Reading a nanobody interface on a SnoaL-like protein

The target is a SnoaL-like domain-containing protein from Actinomycetes, and the binder is a nanobody. Every structure and binding outcome here is a computer prediction, not a measurement.

Target sequence: MSDVAAILTGMDRHDGARQRTERAAREHVAAFNAHDTARLLAGFTADARWATGQDVFVGTAALADVFDAGLWALDPALEVLSLVVGEDRAAAELRETLTFDGEVRTFTVAVFLDVDGDGLIRRGRVYREGSADLD

Starting design: QVQLVESGGGLVQPGGSLRLSCVASGFTLRYYVMNWFRQAPGKEREFVAGVFVILDITYYADSVKGRFTVSRDDAKNTVYLQMNSLKPEDTGVYYCKRQSSRNKADLWGQGTQVTVSS

The two are predicted to dock like this:
């Protein structure tokens, strides 16, 4: 108990920030896979900026439209392949599956998430590439 | 009044090109998954191409890959299908569709006829 208490009271701000950032990234993926718009948006700041393709969406109302009107129609799923976590930024390699009218398509994507001091995503950016196999 | 209106069909020789347009009214096209389908005489509708603007994703049936390109103009609330190197097998009525995400019926346009005549 005293050793644990000393660790917690002396915990480096960097360790706490990194843990908060990882939690935000993993919660984002979980909420996305649940197709739960309210849960997903709760992980963003009110003025969050999200870039994907050639578009930038600002604010949770715009993001709600993206998810509800279009994205869930593709029955998307994300699998975390790797996750690099800093103090206020996470970068994830993800396997994304989408379904276009019964045809399942798989993409490897990279996402970068900037997380604020409250554990909320303030900026996100998604990159999609055709991929050569590393293995 | 939510609708999709296709245009740009016509008669073309094999190897020719056409560009189809699908104008959306009553909703903002870029938030939705948009598809092109076609139906040849006596056959069922078949998928041709799809686009989800927000993720910058396009997908094509194998039979048209490399020859057809989907594009959009968000200011005009319009999606396009550029059809190059047309073959007689491409003949049919081409439909624009908005894919629904929650067991709602898909929204279909009325179709535009494409005829590739040898």
């Amino acid at each position: 108990m005293s050793d644990v208490a000393a660790i917690l009271t002396g915990m480096d701000r960097h360790d706490g920030a990194r843990q908060r950032t990882e939690r935000a990234a993993r919660e984002h993926v979980a909420a996305f896979n649940a197709h739960d718009t309210a849960r997903l948006l709760a992980g963003f700041t009110a003025d969050a900026r999200w870039a994907t393709g050639q578009d930038v969406f600002v604010g949770t109302a715009a993001l709600a439209d993206v998810f509800d009107a279009g994205l869930w129609a593709l029955d998307p799923a994300l699998e975390v392949l790797s996750l690099v976590v800093g103090e206020d930024r996470a970068a994830a390699e993800l396997r994304e599956t989408l379904t276009f009218d019964g045809e399942v398509r798989t993409f490897t994507v990279a996402v970068f998430l900037d997380v604020d001091g409250d554990g909320l995503i303030r900026r996100g950016r998604v990159y999609r590439e055709g991929s050569a196999d590393l293995d | 009044q939510v609708q999709l209106v296709e245009s740009g069909g016509g008669l073309v020789q094999p190897g020719g090109s056409l560009r189809l347009s699908c104008v959306a009214s009553g909703f903002t096209l870029r938030y939705y998954v948009m598809n092109w389908f076609r139906q040849a005489p006596g056959k069922e509708r078949e998928f041709v191409a799809g686009v989800f603007v927000i993720l910058d994703i396009t997908y094509y049936a194998d039979s048209v890959k490399g020859r057809f390109t989907v594009s959009r103009d968000d200011a005009k609330n319009t999606v396009y299908l550029q059809m190059n190197s047309l073959k007689p097998e491409d003949t049919g009525v081409y439909y624009c569709k908005r894919q629904s995400s929650r067991n709602k019926a898909d929204l279909w346009g009325q179709g535009t006829q494409v005829t590739v005549s040898s």

Residues are numbered sequentially along each chain, without an antibody numbering scheme. The binder's CDR1 lies along a helical stretch of the target, D65 to L74, while its R30 forms a salt bridge with target D55. In CDR2, binder F52 rests on target G70, L71 and L74, and binder I57 and Y59 cover the strands around target F100. From CDR3, binder Q99 hydrogen-bonds to the backbone of target A73. Each design is compared with the template, the best design so far.

1. Following G50R and F52L in CDR2, the binder is predicted to bind more weakly. Binder R50 packs against target F100 and forms a salt bridge with D101, but the smaller L52 keeps only target L74, giving up G70 and L71. Binder Q99 also loses its hydrogen bond. The new salt bridge apparently cannot offset the losses, though neither mutation can be blamed alone.

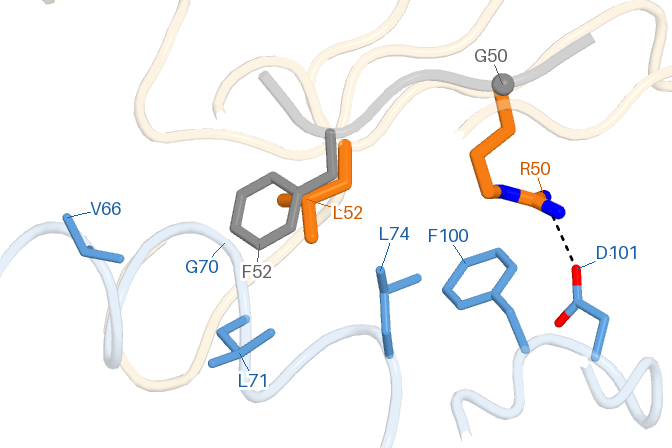
G50R and F52L near target G70, L71, L74, F100 and D101, with old side chains gray, new ones orange and target residues blue. Each close-up shows one of several predicted models, with close polar atoms joined by dashes; the discussion ignores those that don't recur across predictions.

2. For Y32T in CDR1 and I54Q in CDR2, the predicted effect on binding is neutral. Binder T32 lets go of target A69, which binder Y31 picks up while leaving D65 and V66. Binder Q54, though polar, lies against target F57 and V66 as isoleucine does. The contacts are largely redistributed, and the template stays.

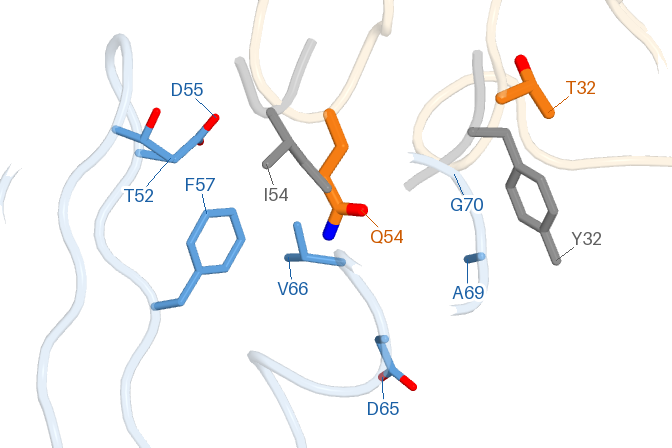
Y32T and I54Q with target F57, V66 and A69.

3. With L55Y in CDR2 and S100L in CDR3, the model suggests the binder may well bind much as before. Binder Y55 trades target T52 for E96 and L98 and hydrogen-bonds to E96 and R128, while binder L100 only grazes the helix. Binder Y31 and I54 both lose target V66, which may cancel the gains. Neither mutation is kept.

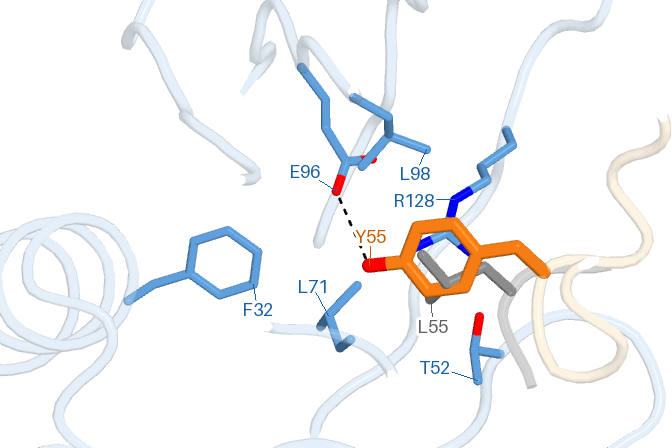
L55Y among target T52, L71, E96, L98 and R128.

4. Modelling Y32F and F52H suggests poorer binding. Binder F32 still covers target A69 without the hydroxyl, whereas H52 holds L74 but loses G70 and L71. A polar ring plausibly suits this nonpolar patch badly, although the pairing leaves that unproven. The template is unchanged.

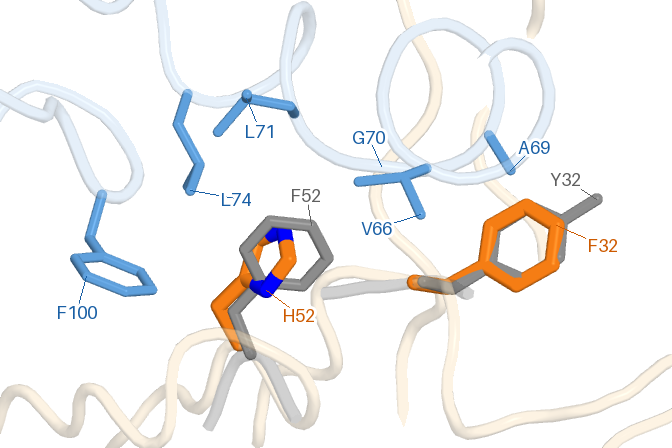
Y32F and F52H beside target A69, G70, L71 and L74.

5. Given L55V and Y59E in CDR2, the variant is expected to roughly equal the template in binding. The shorter binder V55 hardly reaches the target. Binder E59 keeps target F100, loses E103, and replaces a hydrogen bond to R105 with a salt bridge. Charge pairing may compensate for lost packing, but the pair is not adopted.

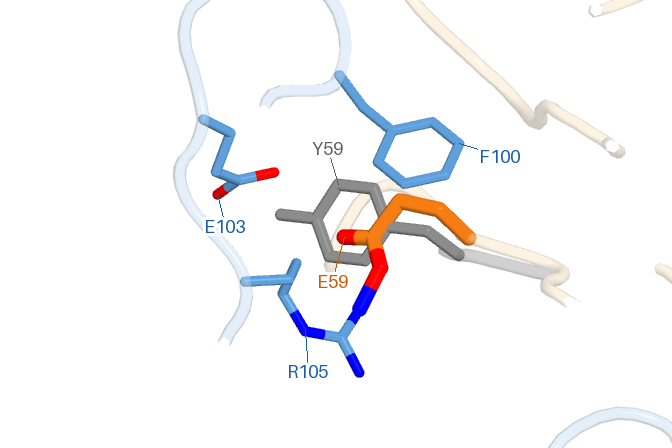
Y59E with target F100, E103 and R105.

6. Following Y31R in CDR1 and I57Y in CDR2, predicted binding is about as strong as before. Binder R31 forms a salt bridge with target D65 in place of the tyrosine's packing and its backbone hydrogen bond to G70. Binder Y57 keeps target F100 and F107 but loses L98 and R128. The exchange looks even, and the template stands.

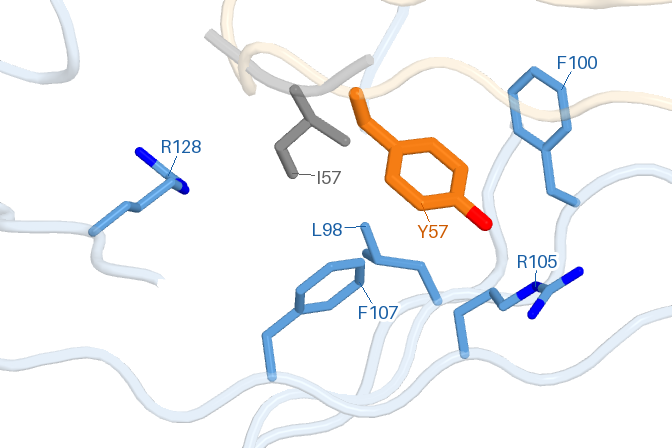
I57Y near target L98, F100, F107 and R128.

7. For Y31L alone, the predicted effect on binding is favorable. Binder L31 keeps the backbone hydrogen bond to target G70 but lacks the tyrosine's packing on D65 and V66, and binder L55 loses target T52. These contacts do not explain the gain; perhaps leucine sits more easily beside the helix. This design becomes the template.

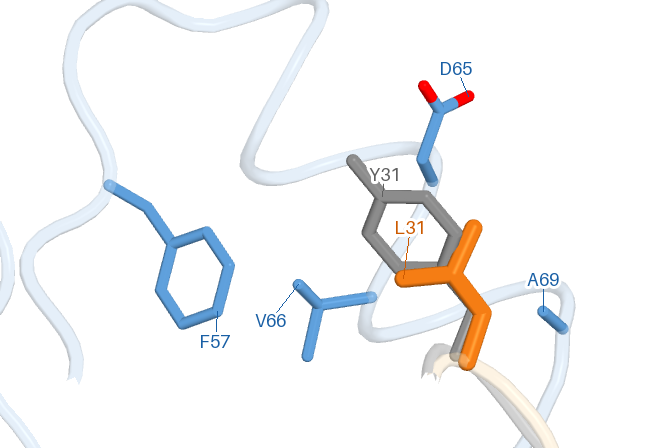
Y31L beside target F57, D65, V66 and A69.

8. With F52L and I54L, the binder may well bind more tightly, the model indicates. The pose shifts, and binder L52 touches target G70 and L74 but not L71. Binder L54 gives up a backbone hydrogen bond to target T52 and adds D55 to its packing on F57 and V66. Binder L31, L55 and I57 gain target D65, T52 and L98, respectively. F52L also appears in the weaker design 1, so its value probably depends on the surrounding residues. Both mutations enter the template.

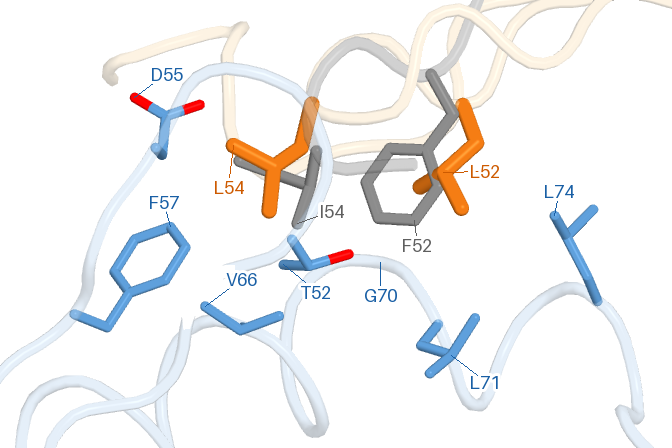
F52L and I54L with target D55, F57, V66, G70, L71 and L74.

9. Modelling V33L in CDR1 suggests much poorer binding. Binder V33 touches target G70 and L74, but leucine keeps only L74. The pose moves, binder L31 and L52 both lose target G70, and binder K65 comes near the like-charged target R105. Glycine lets a partner approach the helix closely, and the longer side chain probably prevents that approach. Valine stays.

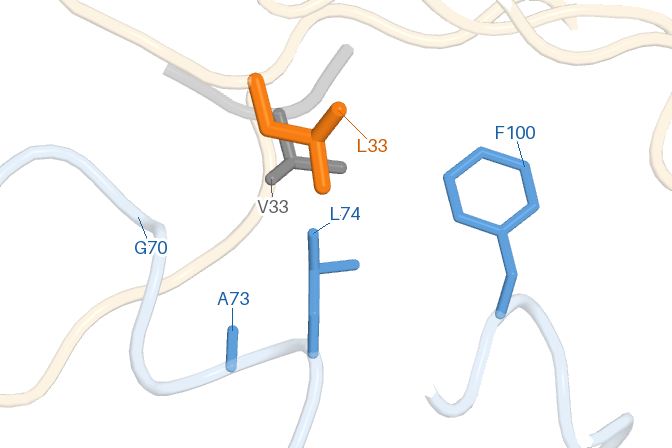
V33L near target G70, A73, L74 and F100.

10. Given A105D in CDR3, the variant is expected to fall far short of the template in binding. Neither residue makes steady contact with the target, yet binder Q99 and S101 stop packing on target A73, and binder L31 leaves D65. The new charge may disturb the loop's shape, an indirect effect that the contacts cannot confirm. Alanine is retained.

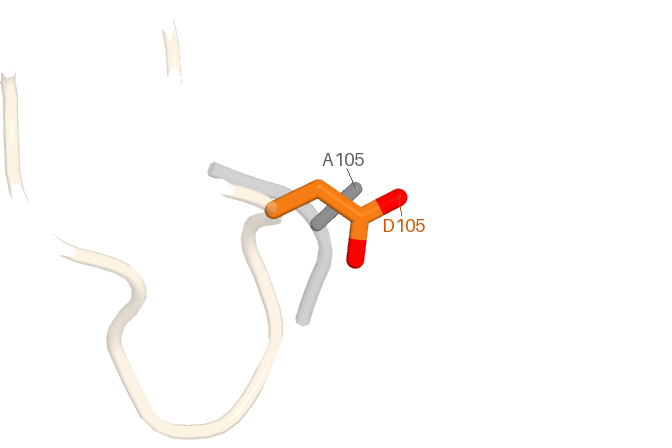
A105D, with no target residue close enough to be drawn.

11. Following V53I in CDR2, the binder is predicted to bind far more weakly. This position also has no steady target contact before or after. Binder Q99 and S101 again lose their packing on target A73, although binder F37 gains target D101 and Y59 hydrogen-bonds to E103. The cause is unclear, but extra bulk within the binder could displace its loops. The mutation is dropped.

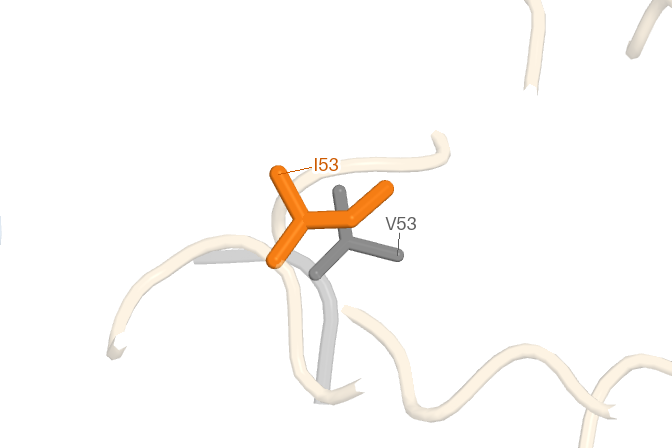
V53I, with no target residue near enough to show.

12. For I57L, the predicted effect on binding is strongly unfavorable. Binder I57 spans target L98, F100, F107 and R128, while leucine reaches only the last two. The side chains are isomers, so shape is the likely issue. Retaining target F100 may matter, since the tyrosine tolerated in design 6 does so. Isoleucine remains.

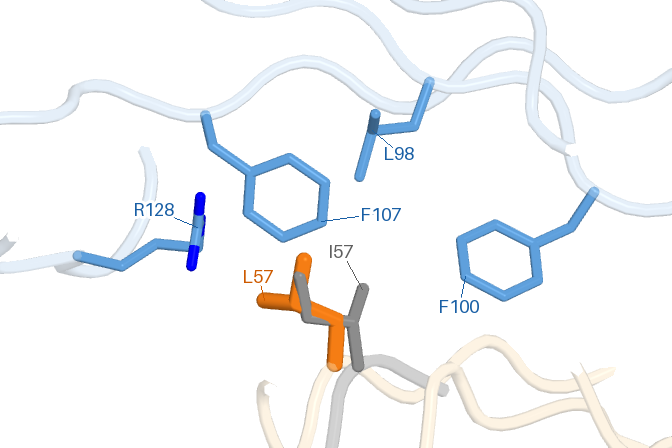
I57L against target L98, F100, F107 and R128.

13. With V33L and L52F, the binder may well bind far less tightly, by the model's estimate. Binder L33 gains target F100 and F52 regains L71, but both lose G70. Binder Q99 also loses its hydrogen bond to target A73. V33L alone is already predicted to be costly, so this shows only that phenylalanine fails to rescue it. The template holds.

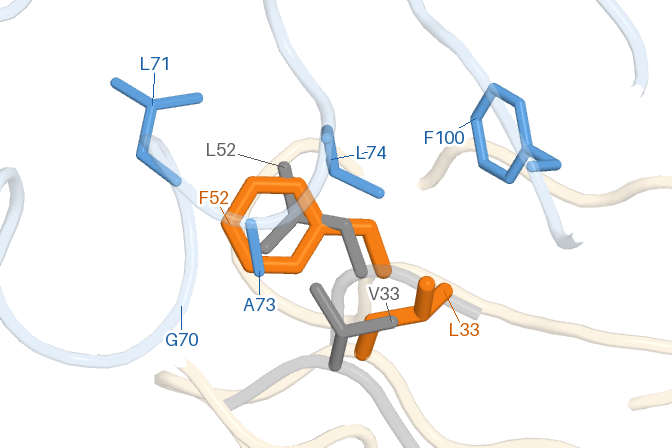
V33L and L52F with target G70, L71, L74 and F100.

14. Modelling V33L with V53I suggests much poorer binding. Binder I53 still makes no steady target contact, and binder L31, L33 and L52 all lose target G70. Binder D62 also approaches the like-charged target E103. Each mutation is unfavorable alone, and neither appears to make room for the other. Both valines stay.

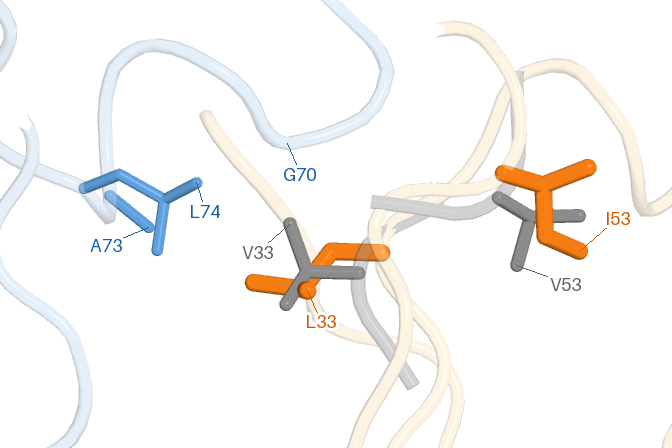
V33L and V53I, with target G70, A73 and L74.

15. Given L55F, the variant is expected to bind far less well than the template. Binder F55 adds target L71 and R128 to leucine's contact with T52, but binder L31 loses target D65 and L52 loses G70. The ring may pull the binder off its seat on the helix. Tyrosine is tolerated in design 3, so any penalty for bulk probably depends on the template or on the missing hydroxyl. Leucine is kept.

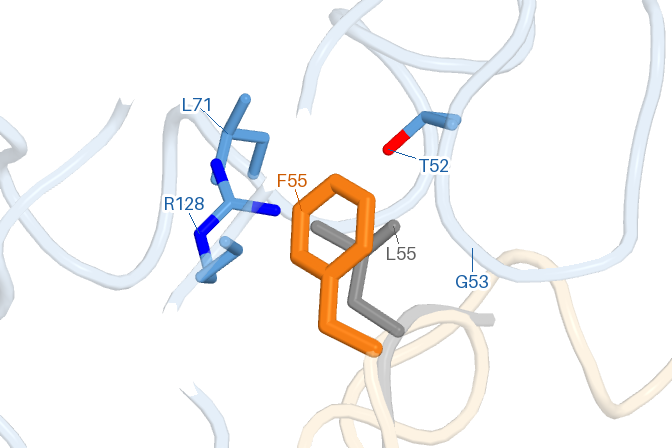
L55F near target T52, G53, L71 and R128.

16. Following R30L and Y59L, predicted binding is much weaker. Binder L30 loses the salt bridge to target D55 and finds no replacement. Binder L59 still touches target F100, E103 and R105, though neighboring I57 loses F100. The missing salt bridge is a plausible cause, but the two mutations are not separated. Neither is carried forward.

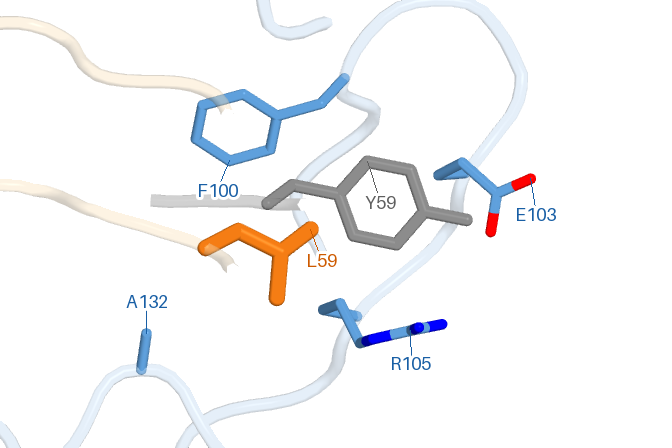
Y59L with target F100, E103 and R105.

17. For I57S and Y59K, the predicted effect on binding is strongly unfavorable. Binder S57 only brushes target L98, F100 and F107. Binder K59 forms a salt bridge with target E103 but loses R105, whose charge it shares. Uncovering the hydrophobic patch probably contributes, consistent with design 12, though lysine may also play a part. The template is unchanged.

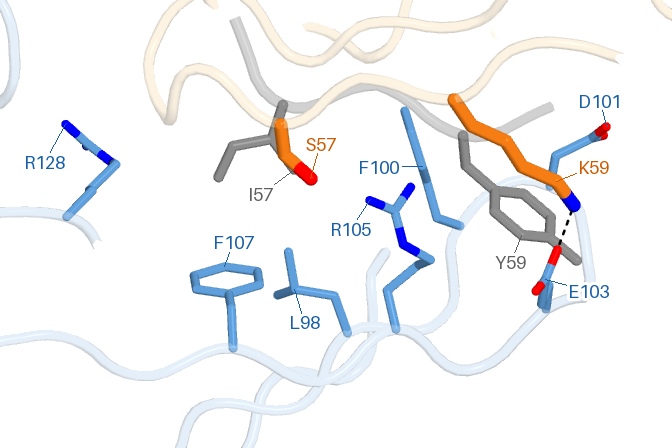
I57S and Y59K among target L98, F100, E103, R105 and F107.

The best design overall is design 8, carrying Y31L, F52L and I54L. It is predicted to bind far better than the start, with moderate confidence in the modelled interface.

Final design: QVQLVESGGGLVQPGGSLRLSCVASGFTLRLYVMNWFRQAPGKEREFVAGVLVLLDITYYADSVKGRFTVSRDDAKNTVYLQMNSLKPEDTGVYYCKRQSSRNKADLWGQGTQVTVSS

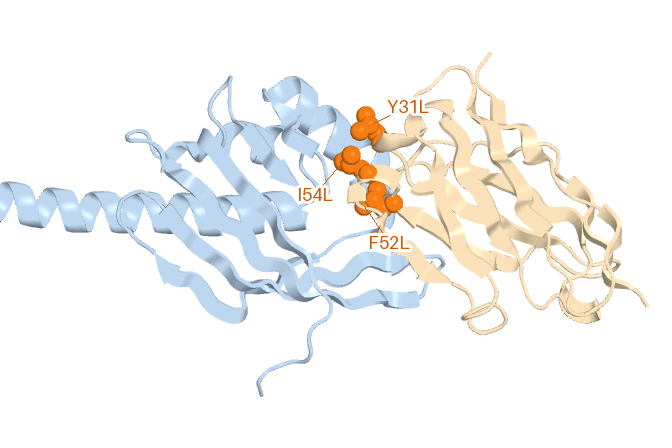
The final complex, with the target pale blue, the binder pale orange and the side chains that differ from the start as orange spheres.

For this target, the predictions favor a close fit against the helix around G70. On the binder, that means leucine at 31 with its backbone hydrogen bond, a small valine at 33, and leucines at 52 and 54, which are supported only as a pair. On the target's strands, they favor binder I57 across L98, F100 and F107, with Y59 beside it. Binder R30 paired with target D55, and binder Q99 and S101 against target A73, also look worth preserving, though none is tested alone.

On this template, the predictions argue against lengthening binder V33 or V53, placing phenylalanine at 55, swapping I57 for leucine, or putting aspartate at 105. No design that adds a side-chain salt bridge at a mutated position improves predicted binding. The model appears to reward nonpolar side chains of the right shape that leave the neighboring contacts intact.